Client: A phenylalanine set in a loop of charged residues marks this site on a Bacillales esterase.

The target: MEIAETTIEVRYAETDQMGVVYHNNYLVWMEIGRTRLIEKLGFRYFDMEEAGYLSPVLDVHIHYGKPLRYGQKAVVKTWIKGYDGLRVTYGYEICYEDTNEVAITGETQHVCVTKEDFRPVSLRRTFPNWHEAYLKALE

The starting nanobody: QVQLVESGGGLVQAGGSLRLSCAASGFKRPPTIAAWYRQAPGKEREWVAAILILEERTKYADSVKGRFTISRDNAKNTVYLQMNSLKPEDTAVYYCYVFSDDEYWGQGTQVTVSA

Predicted complex (target, then binder):
Amino acid sequence: MEIAETTIEVRYAETDQMGVVYHNNYLVWMEIGRTRLIEKLGFRYFDMEEAGYLSPVLDVHIHYGKPLRYGQKAVVKTWIKGYDGLRVTYGYEICYEDTNEVAITGETQHVCVTKEDFRPVSLRRTFPNWHEAYLKALE
Amino acid sequence: QVQLVESGGGLVQAGGSLRLSCAASGFKRPPTIAAWYRQAPGKEREWVAAILILEERTKYADSVKGRFTISRDNAKNTVYLQMNSLKPEDTAVYYCYVFSDDEYWGQGTQVTVSA
Repeated sequence: MEIAETTIEVRYAETDQMGVVYHNNYLVWMEIGRTRLIEKLGFRYFDMEEAGYLSPVLDVHIHYGKPLRYGQKAVVKTWIKGYDGLRVTYGYEICYEDTNEVAITGETQHVCVTKEDFRPVSLRRTFPNWHEAYLKALE
Repeated sequence: QVQLVESGGGLVQAGGSLRLSCAASGFKRPPTIAAWYRQAPGKEREWVAAILILEERTKYADSVKGRFTISRDNAKNTVYLQMNSLKPEDTAVYYCYVFSDDEYWGQGTQVTVSA
């Protein structure tokens, strides 16, 4: 199983008046982790988009266990949780860098679609190297 | 069992309006992408409009942009196509398309626009 790890330094602008990370910013951190995982597998969303395709988020689940605060560092761990040739599910853990304690968990689901009409397409047929890399990443 | 029930088609004069509905049920997972396609006699099926349901992001074919609006209701089980300023060229069978656990198509509803 391939796991990408990305360290995030919590920025003041990402926190609310209570000093905790505003919950929407965890979605941004998950996106950063997802991008790093894809790069680790040898690919870039940019290349998919240049070829006329997108990978929209179809579903998001987040559990906010513990908050992160300004002055802390987080490690975003991202992996392929599920993949069937069409739909990909990413898994996420956001941990305190210093203790490795899990603060937030999540998963997102995606599909590759055409830019023109949002029509779902198979990665196996459209991006066969991506398809094979995702199958290997599940192992 | 998945069911897509289309309604709202019919005969209308040029310049008129129709609202198509596609009621979706029986999915294990909620629909995430919806679209409308149409097919005129002797032509290939063509895309009309699509919506990414989570983001509420819409897209339209150039031939209908500004005249047609794709939307969904609060229950998120029904997708609509509001068709305004209809032209004879819009005459076709309109098909609802939904992506959830798989791709699903409706049976189609006839729209006829008279001159």

Consultant: That nanobody is our first reference. All structures and binding effects here are computed, not measured. Numbering runs sequentially along each chain, without an antibody scheme, and substitutions are always the binder's.

Client: Assess whether I33M+S100D damages binding.

Consultant: It does; predicted binding suffers badly. In the reference, Ile33 rests against target Leu58 and Pro120, and Ser100 makes a backbone hydrogen bond to target Arg87. The mutant has no reliable placement, so neither substitution can be singled out.

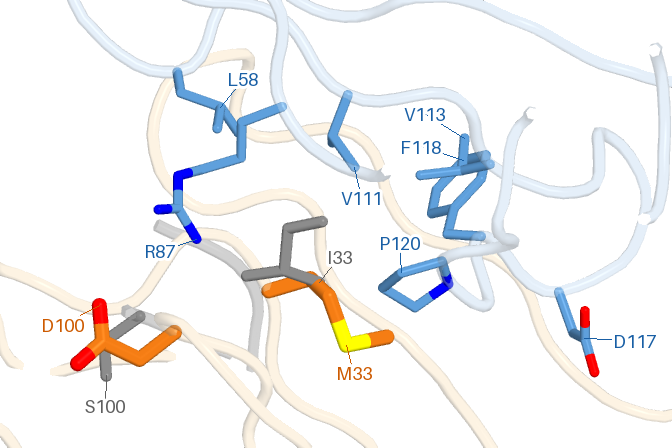
I33M+S100D near target Leu58, Arg87 and Pro120, with old side chains gray, new ones orange and target residues blue. Only one of the repeated predictions is pictured each time, with dashes for its possible hydrogen bonds; the text counts only contacts that most of the models share.

Client: Is K28T+E55L harmful or helpful?

Consultant: Neither, the predictions suggest. Position 28 makes no lasting contact either way. Leu55 settles against target Val57, which Glu55 only grazes, but the pair brings no advantage and is dropped.

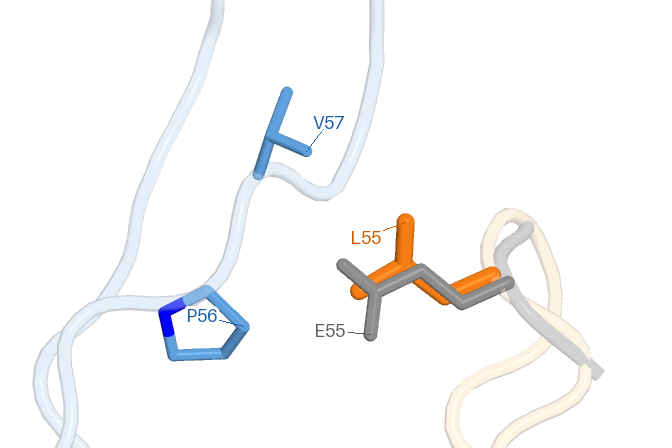
E55L beside target Pro56 and Val57.

Client: Quick sanity check on Y97F+F99Y+S100T+D101S: gain, loss, or wash?

Consultant: A large predicted loss. Ser101 takes over the backbone bond to target Arg87, but position 99 trades target Leu86 for Leu58, and binder Tyr37 loses its hydrogen bond to target Asp117. Tyr99's hydroxyl may suit that hydrophobic patch poorly.

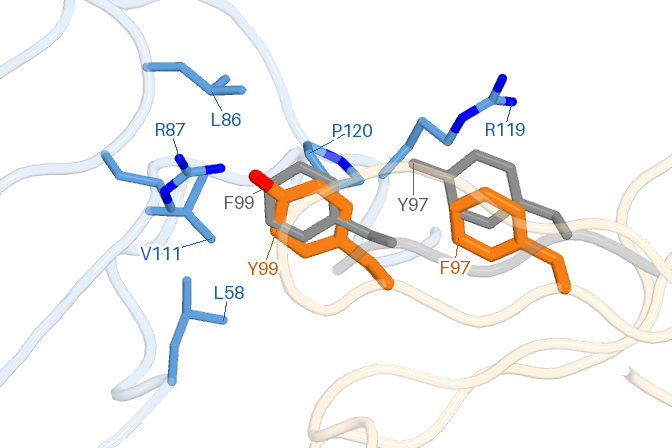
F99Y+Y97F near target Leu86, Val111, Arg119 and Pro120.

Client: Is binding worse or better with I33L+A50E+R57M+S100E?

Consultant: Far worse, as modelled, with no dependable complex. Ala50 ordinarily lies against target Phe118, where a larger, charged glutamate plausibly fits badly, though the other substitutions may contribute.

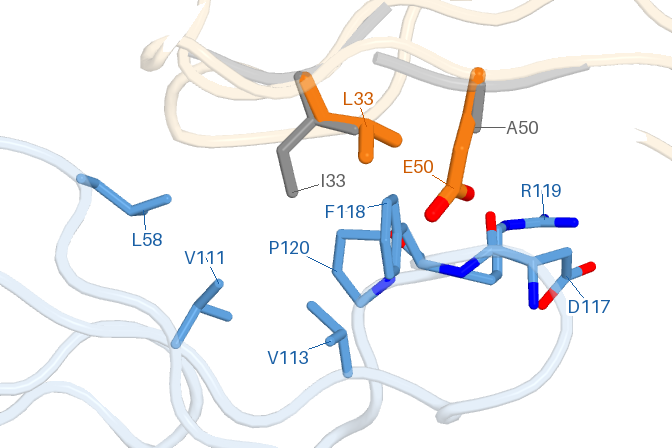
I33L+A50E overlaid on the reference pose, near target Phe118 and Pro120.

Client: Does K59W+Y97T+D101Y+E103L damage binding?

Consultant: It does, severely, and no convincing arrangement is predicted. Lys59 normally contacts target Glu116 and Phe118, while Tyr97 and Glu103 hold target Arg119 through packing and a salt bridge. Leucine cannot supply that bridge.

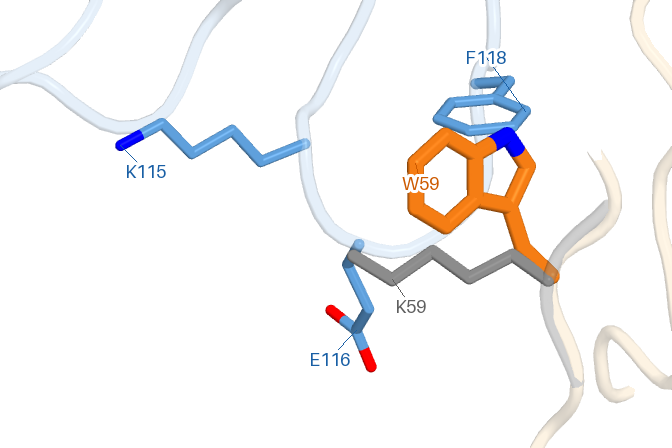
K59W overlaid on the reference pose, near target Glu116 and Phe118.

Client: Is R29P+L52Y+L54F+F99L harmful or helpful?

Consultant: Very harmful, by prediction. The reference sets Leu52 against target Pro56 and Phe118, and Phe99 against target Leu86, Val111 and Pro120. Reshaping both may spoil the hydrophobic fit, but the mutant's position is uncertain.

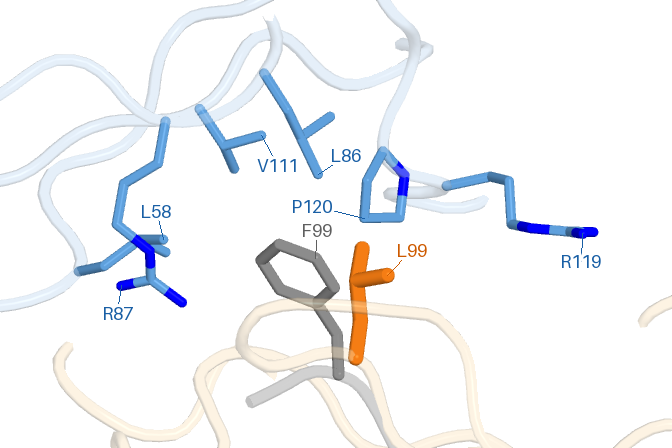
F99L overlaid on the reference pose, near target Leu86, Val111 and Pro120.

Client: R29W+R57I: gain, loss, or wash?

Consultant: A heavy computed loss, without a trustworthy structure. Arg29 hydrogen-bonds to target Gln109 while sitting near the like-charged target Arg87, and Arg57 only brushes target Phe118. Those contacts don't explain such a drop.

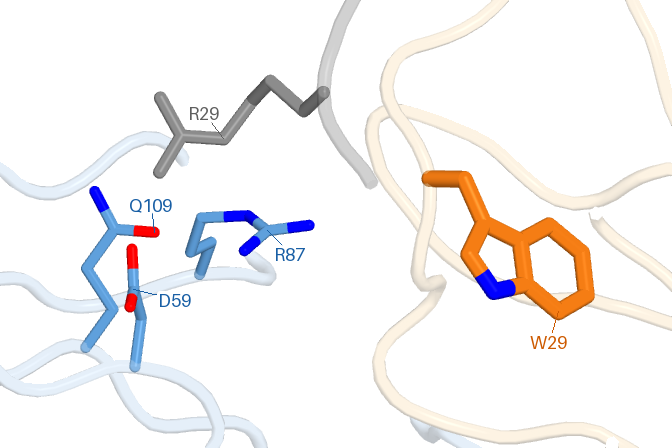
R29W overlaid on the reference pose, near target Arg87 and Gln109.

Client: Is binding worse or better with R29S+L54E?

Consultant: Neither; predicted binding is about unchanged, so the reference stays. Ser29 gives up both the bond to target Gln109 and the likely repulsion from Arg87, which may cancel. Glu54 keeps target Val57 and adds Leu58.

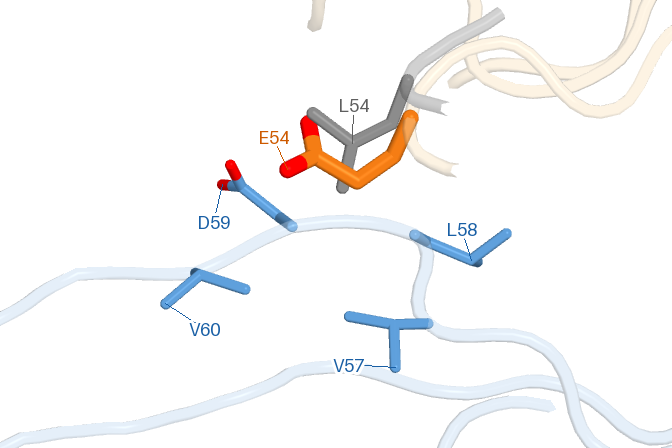
L54E beside target Val57 and Leu58.

Client: Assess whether R29Q+I33M+F99M+S100E damages binding.

Consultant: It does; expected binding falls steeply, and the placement is unresolved. Ile33 and Phe99 both meet target Pro120 in the reference. Flexible methionines may be poor replacements for their firmer shapes.

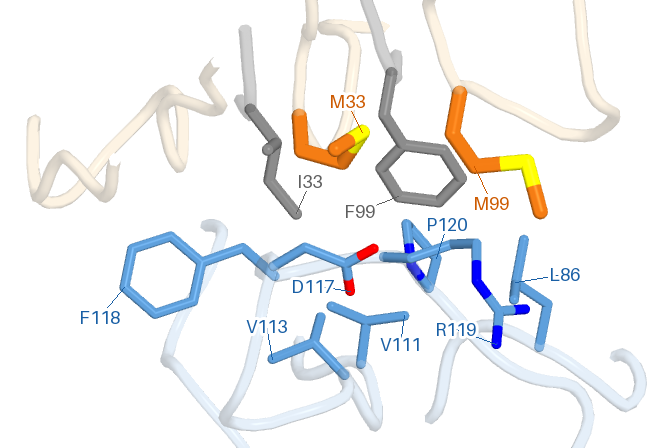
F99M+I33M near target Leu86, Val111 and Pro120.

Client: Is R29G+L52I+L54F+F99H harmful or helpful?

Consultant: Harmful, as computed. Ile52 preserves its contacts and Phe54 covers more of the target, but Gly29 disengages and His99 keeps only target Pro120, losing Leu86 and Val111. A smaller, more polar ring probably covers that patch less well.

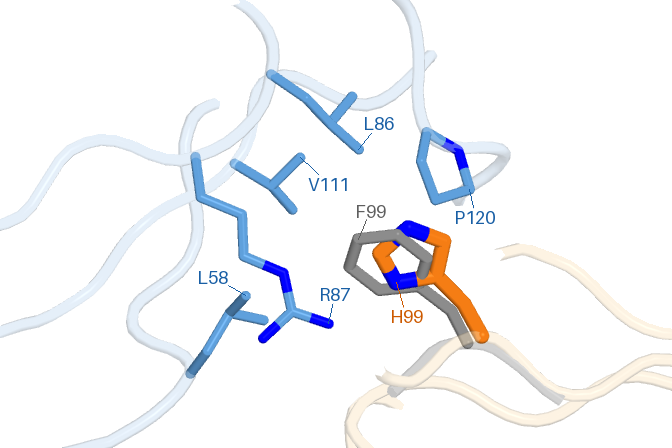
F99H near target Leu86, Val111 and Pro120.

Client: Quick check on R29Y+T32L+L52F+L54I: gain, loss, or wash?

Consultant: A large modelled loss. Thr32, Leu52 and Leu54 line the target stretch from Pro56 to Leu58. Added bulk or altered branching could crowd it, although there is no credible complex to inspect.

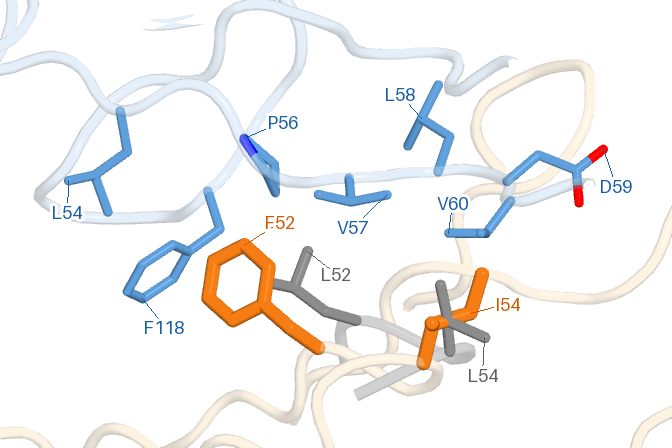
L54I+L52F near target Pro56, Val57 and Phe118.

Client: Is binding worse or better with R29H+L52K+Y97I+D101I?

Consultant: Much worse in the prediction, with no settled orientation. Lys52 would put a charge where leucine meets target Pro56 and Phe118, and Ile97 removes the ring lying against target Arg119. Either could be costly.

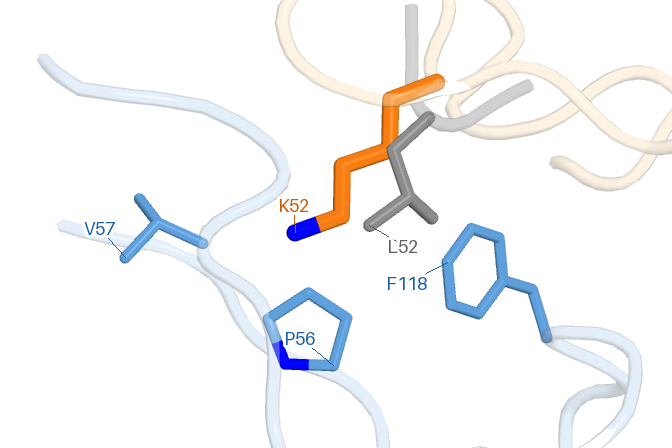
L52K overlaid on the reference pose, near target Pro56 and Phe118.

Client: Does R29E+T32Y damage binding?

Consultant: It doesn't; predicted binding improves, and this becomes the reference. Glu29 forms a salt bridge with target Arg87, replacing like charges with opposite ones. Tyr32 keeps threonine's contact with target Leu58 using a broader side chain, though Ile33 loses that contact. Binder Glu55 also gains a hydrogen bond to target Val57's backbone. Charge reversal is an appealing explanation, but the two substitutions arrive together.

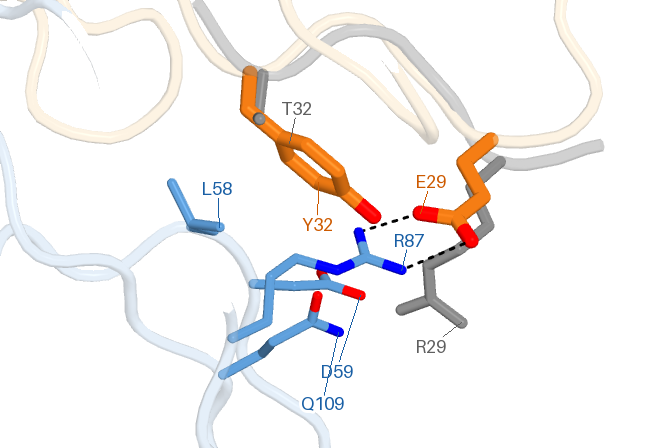
R29E+T32Y near target Leu58, Arg87 and Gln109.

Client: Is E29D+Y32F harmful or helpful?

Consultant: Strongly harmful to predicted binding. Asp29, one carbon shorter, scarcely reaches target Arg87, and the salt bridge goes. Phe32 contacts target Leu58 and Arg87 but lacks the hydroxyl. Reach seems to matter alongside charge.

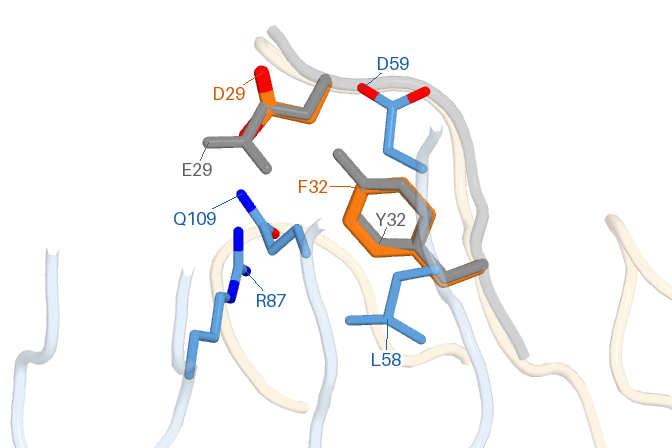
Y32F+E29D near target Leu58 and Arg87.

Client: K28T+Y32N: gain, loss, or wash?

Consultant: A predicted loss. Thr28 stays out of contact. Asn32 still touches target Leu58 and now hydrogen-bonds to Arg87, but binder Glu29's salt bridge disappears. The new bond looks like a poor exchange.

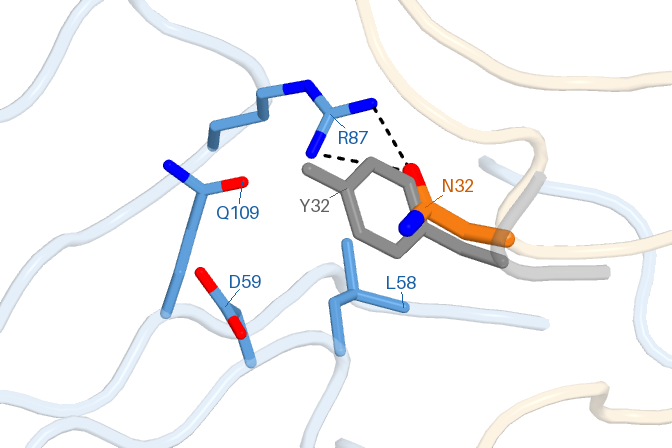
Y32N near target Leu58 and Arg87.

Client: Is binding worse or better with I33L+Y97D?

Consultant: Worse, as modelled. Asp97 forms a salt bridge with target Arg119, and Leu33 adds target Phe118. However, the framework slips: Tyr37 loses target Asp117, and Trp47 loses target Glu116. Another acid may be unwelcome near those acidic residues.

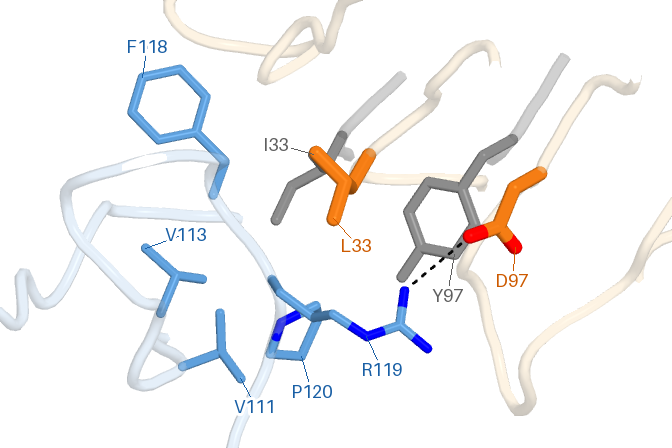
I33L+Y97D near target Phe118, Arg119 and Pro120.

Client: Assess whether L52A+R57F+K59V+E103Y damages binding.

Consultant: It does; computed binding suffers greatly, leaving no reliable complex. Leu52 and Lys59 both touch target Phe118, and both are shortened, while Tyr103 lacks the charge that pairs with target Arg119. Several supports probably go at once.

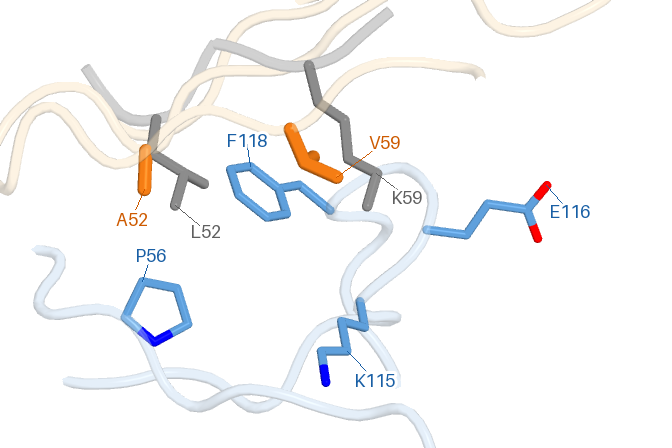
K59V+L52A near target Pro56, Glu116 and Phe118.

Client: Is K28T+A34G+E56N+R57T harmful or helpful?

Consultant: Helpful, the predictions suggest, making this the new reference. Thr57 sits against target Phe118, which arginine only skims. Ile33 and Leu54 gain target Leu58, while Glu55 releases target Pro56 and its bond to Val57. Thr28, Gly34 and Asn56 make no steady contact but could alter loop shape, so Thr57 cannot take sole credit.

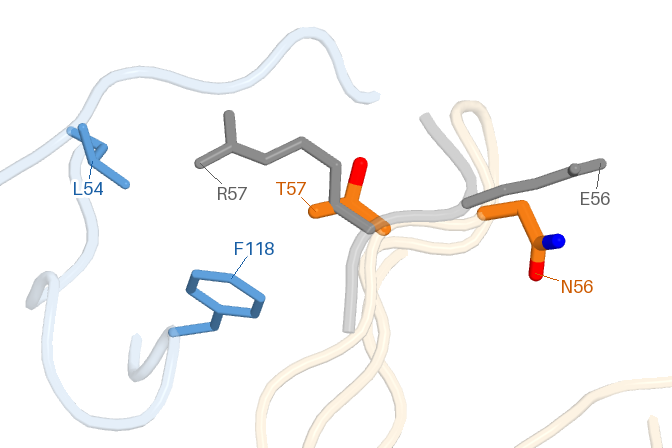
R57T+E56N near target Leu54 and Phe118.

Client: Which design is best overall?

Consultant: That one, carrying K28T+R29E+T32Y+A34G+E56N+R57T. It is predicted to bind far better than the start, with a confidently modelled interface.

Its sequence: QVQLVESGGGLVQAGGSLRLSCAASGFTEPPYIGAWYRQAPGKEREWVAAILILENTTKYADSVKGRFTISRDNAKNTVYLQMNSLKPEDTAVYYCYVFSDDEYWGQGTQVTVSA

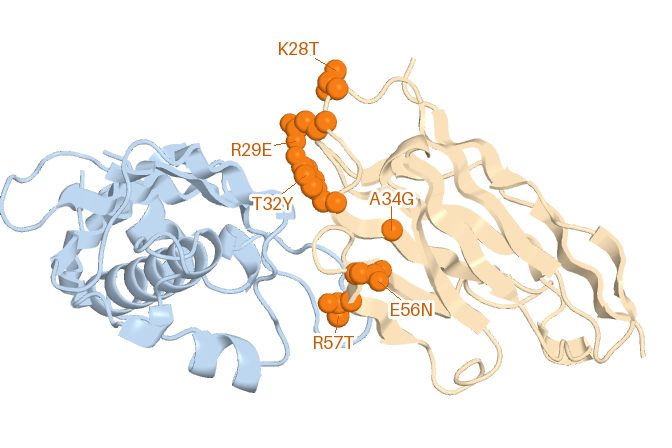
The final complex, with target pale blue, binder pale orange and side chains changed from the start as orange spheres.

Client: What does this target want from a binder?

Consultant: The predictions favor a hydrophobic center with acids facing the target's arginines: Glu29 for Arg87 and Glu103 for Arg119. They favor aromatic rings too, with Tyr32 on target Leu58, Tyr97 on target Arg119, and Phe99 across target Leu86, Val111 and Pro120, where branched Ile33 also rests. Ala50, Leu52, Thr57 and Lys59 surround target Phe118, while framework Tyr37 and Trp47 engage target Asp117.

They disfavor mutants that shorten the acid at binder position 29, put charge at 50 or 52, or replace Ile33, Tyr97 or Phe99. Since each mutant combines substitutions, these preferences remain inferences.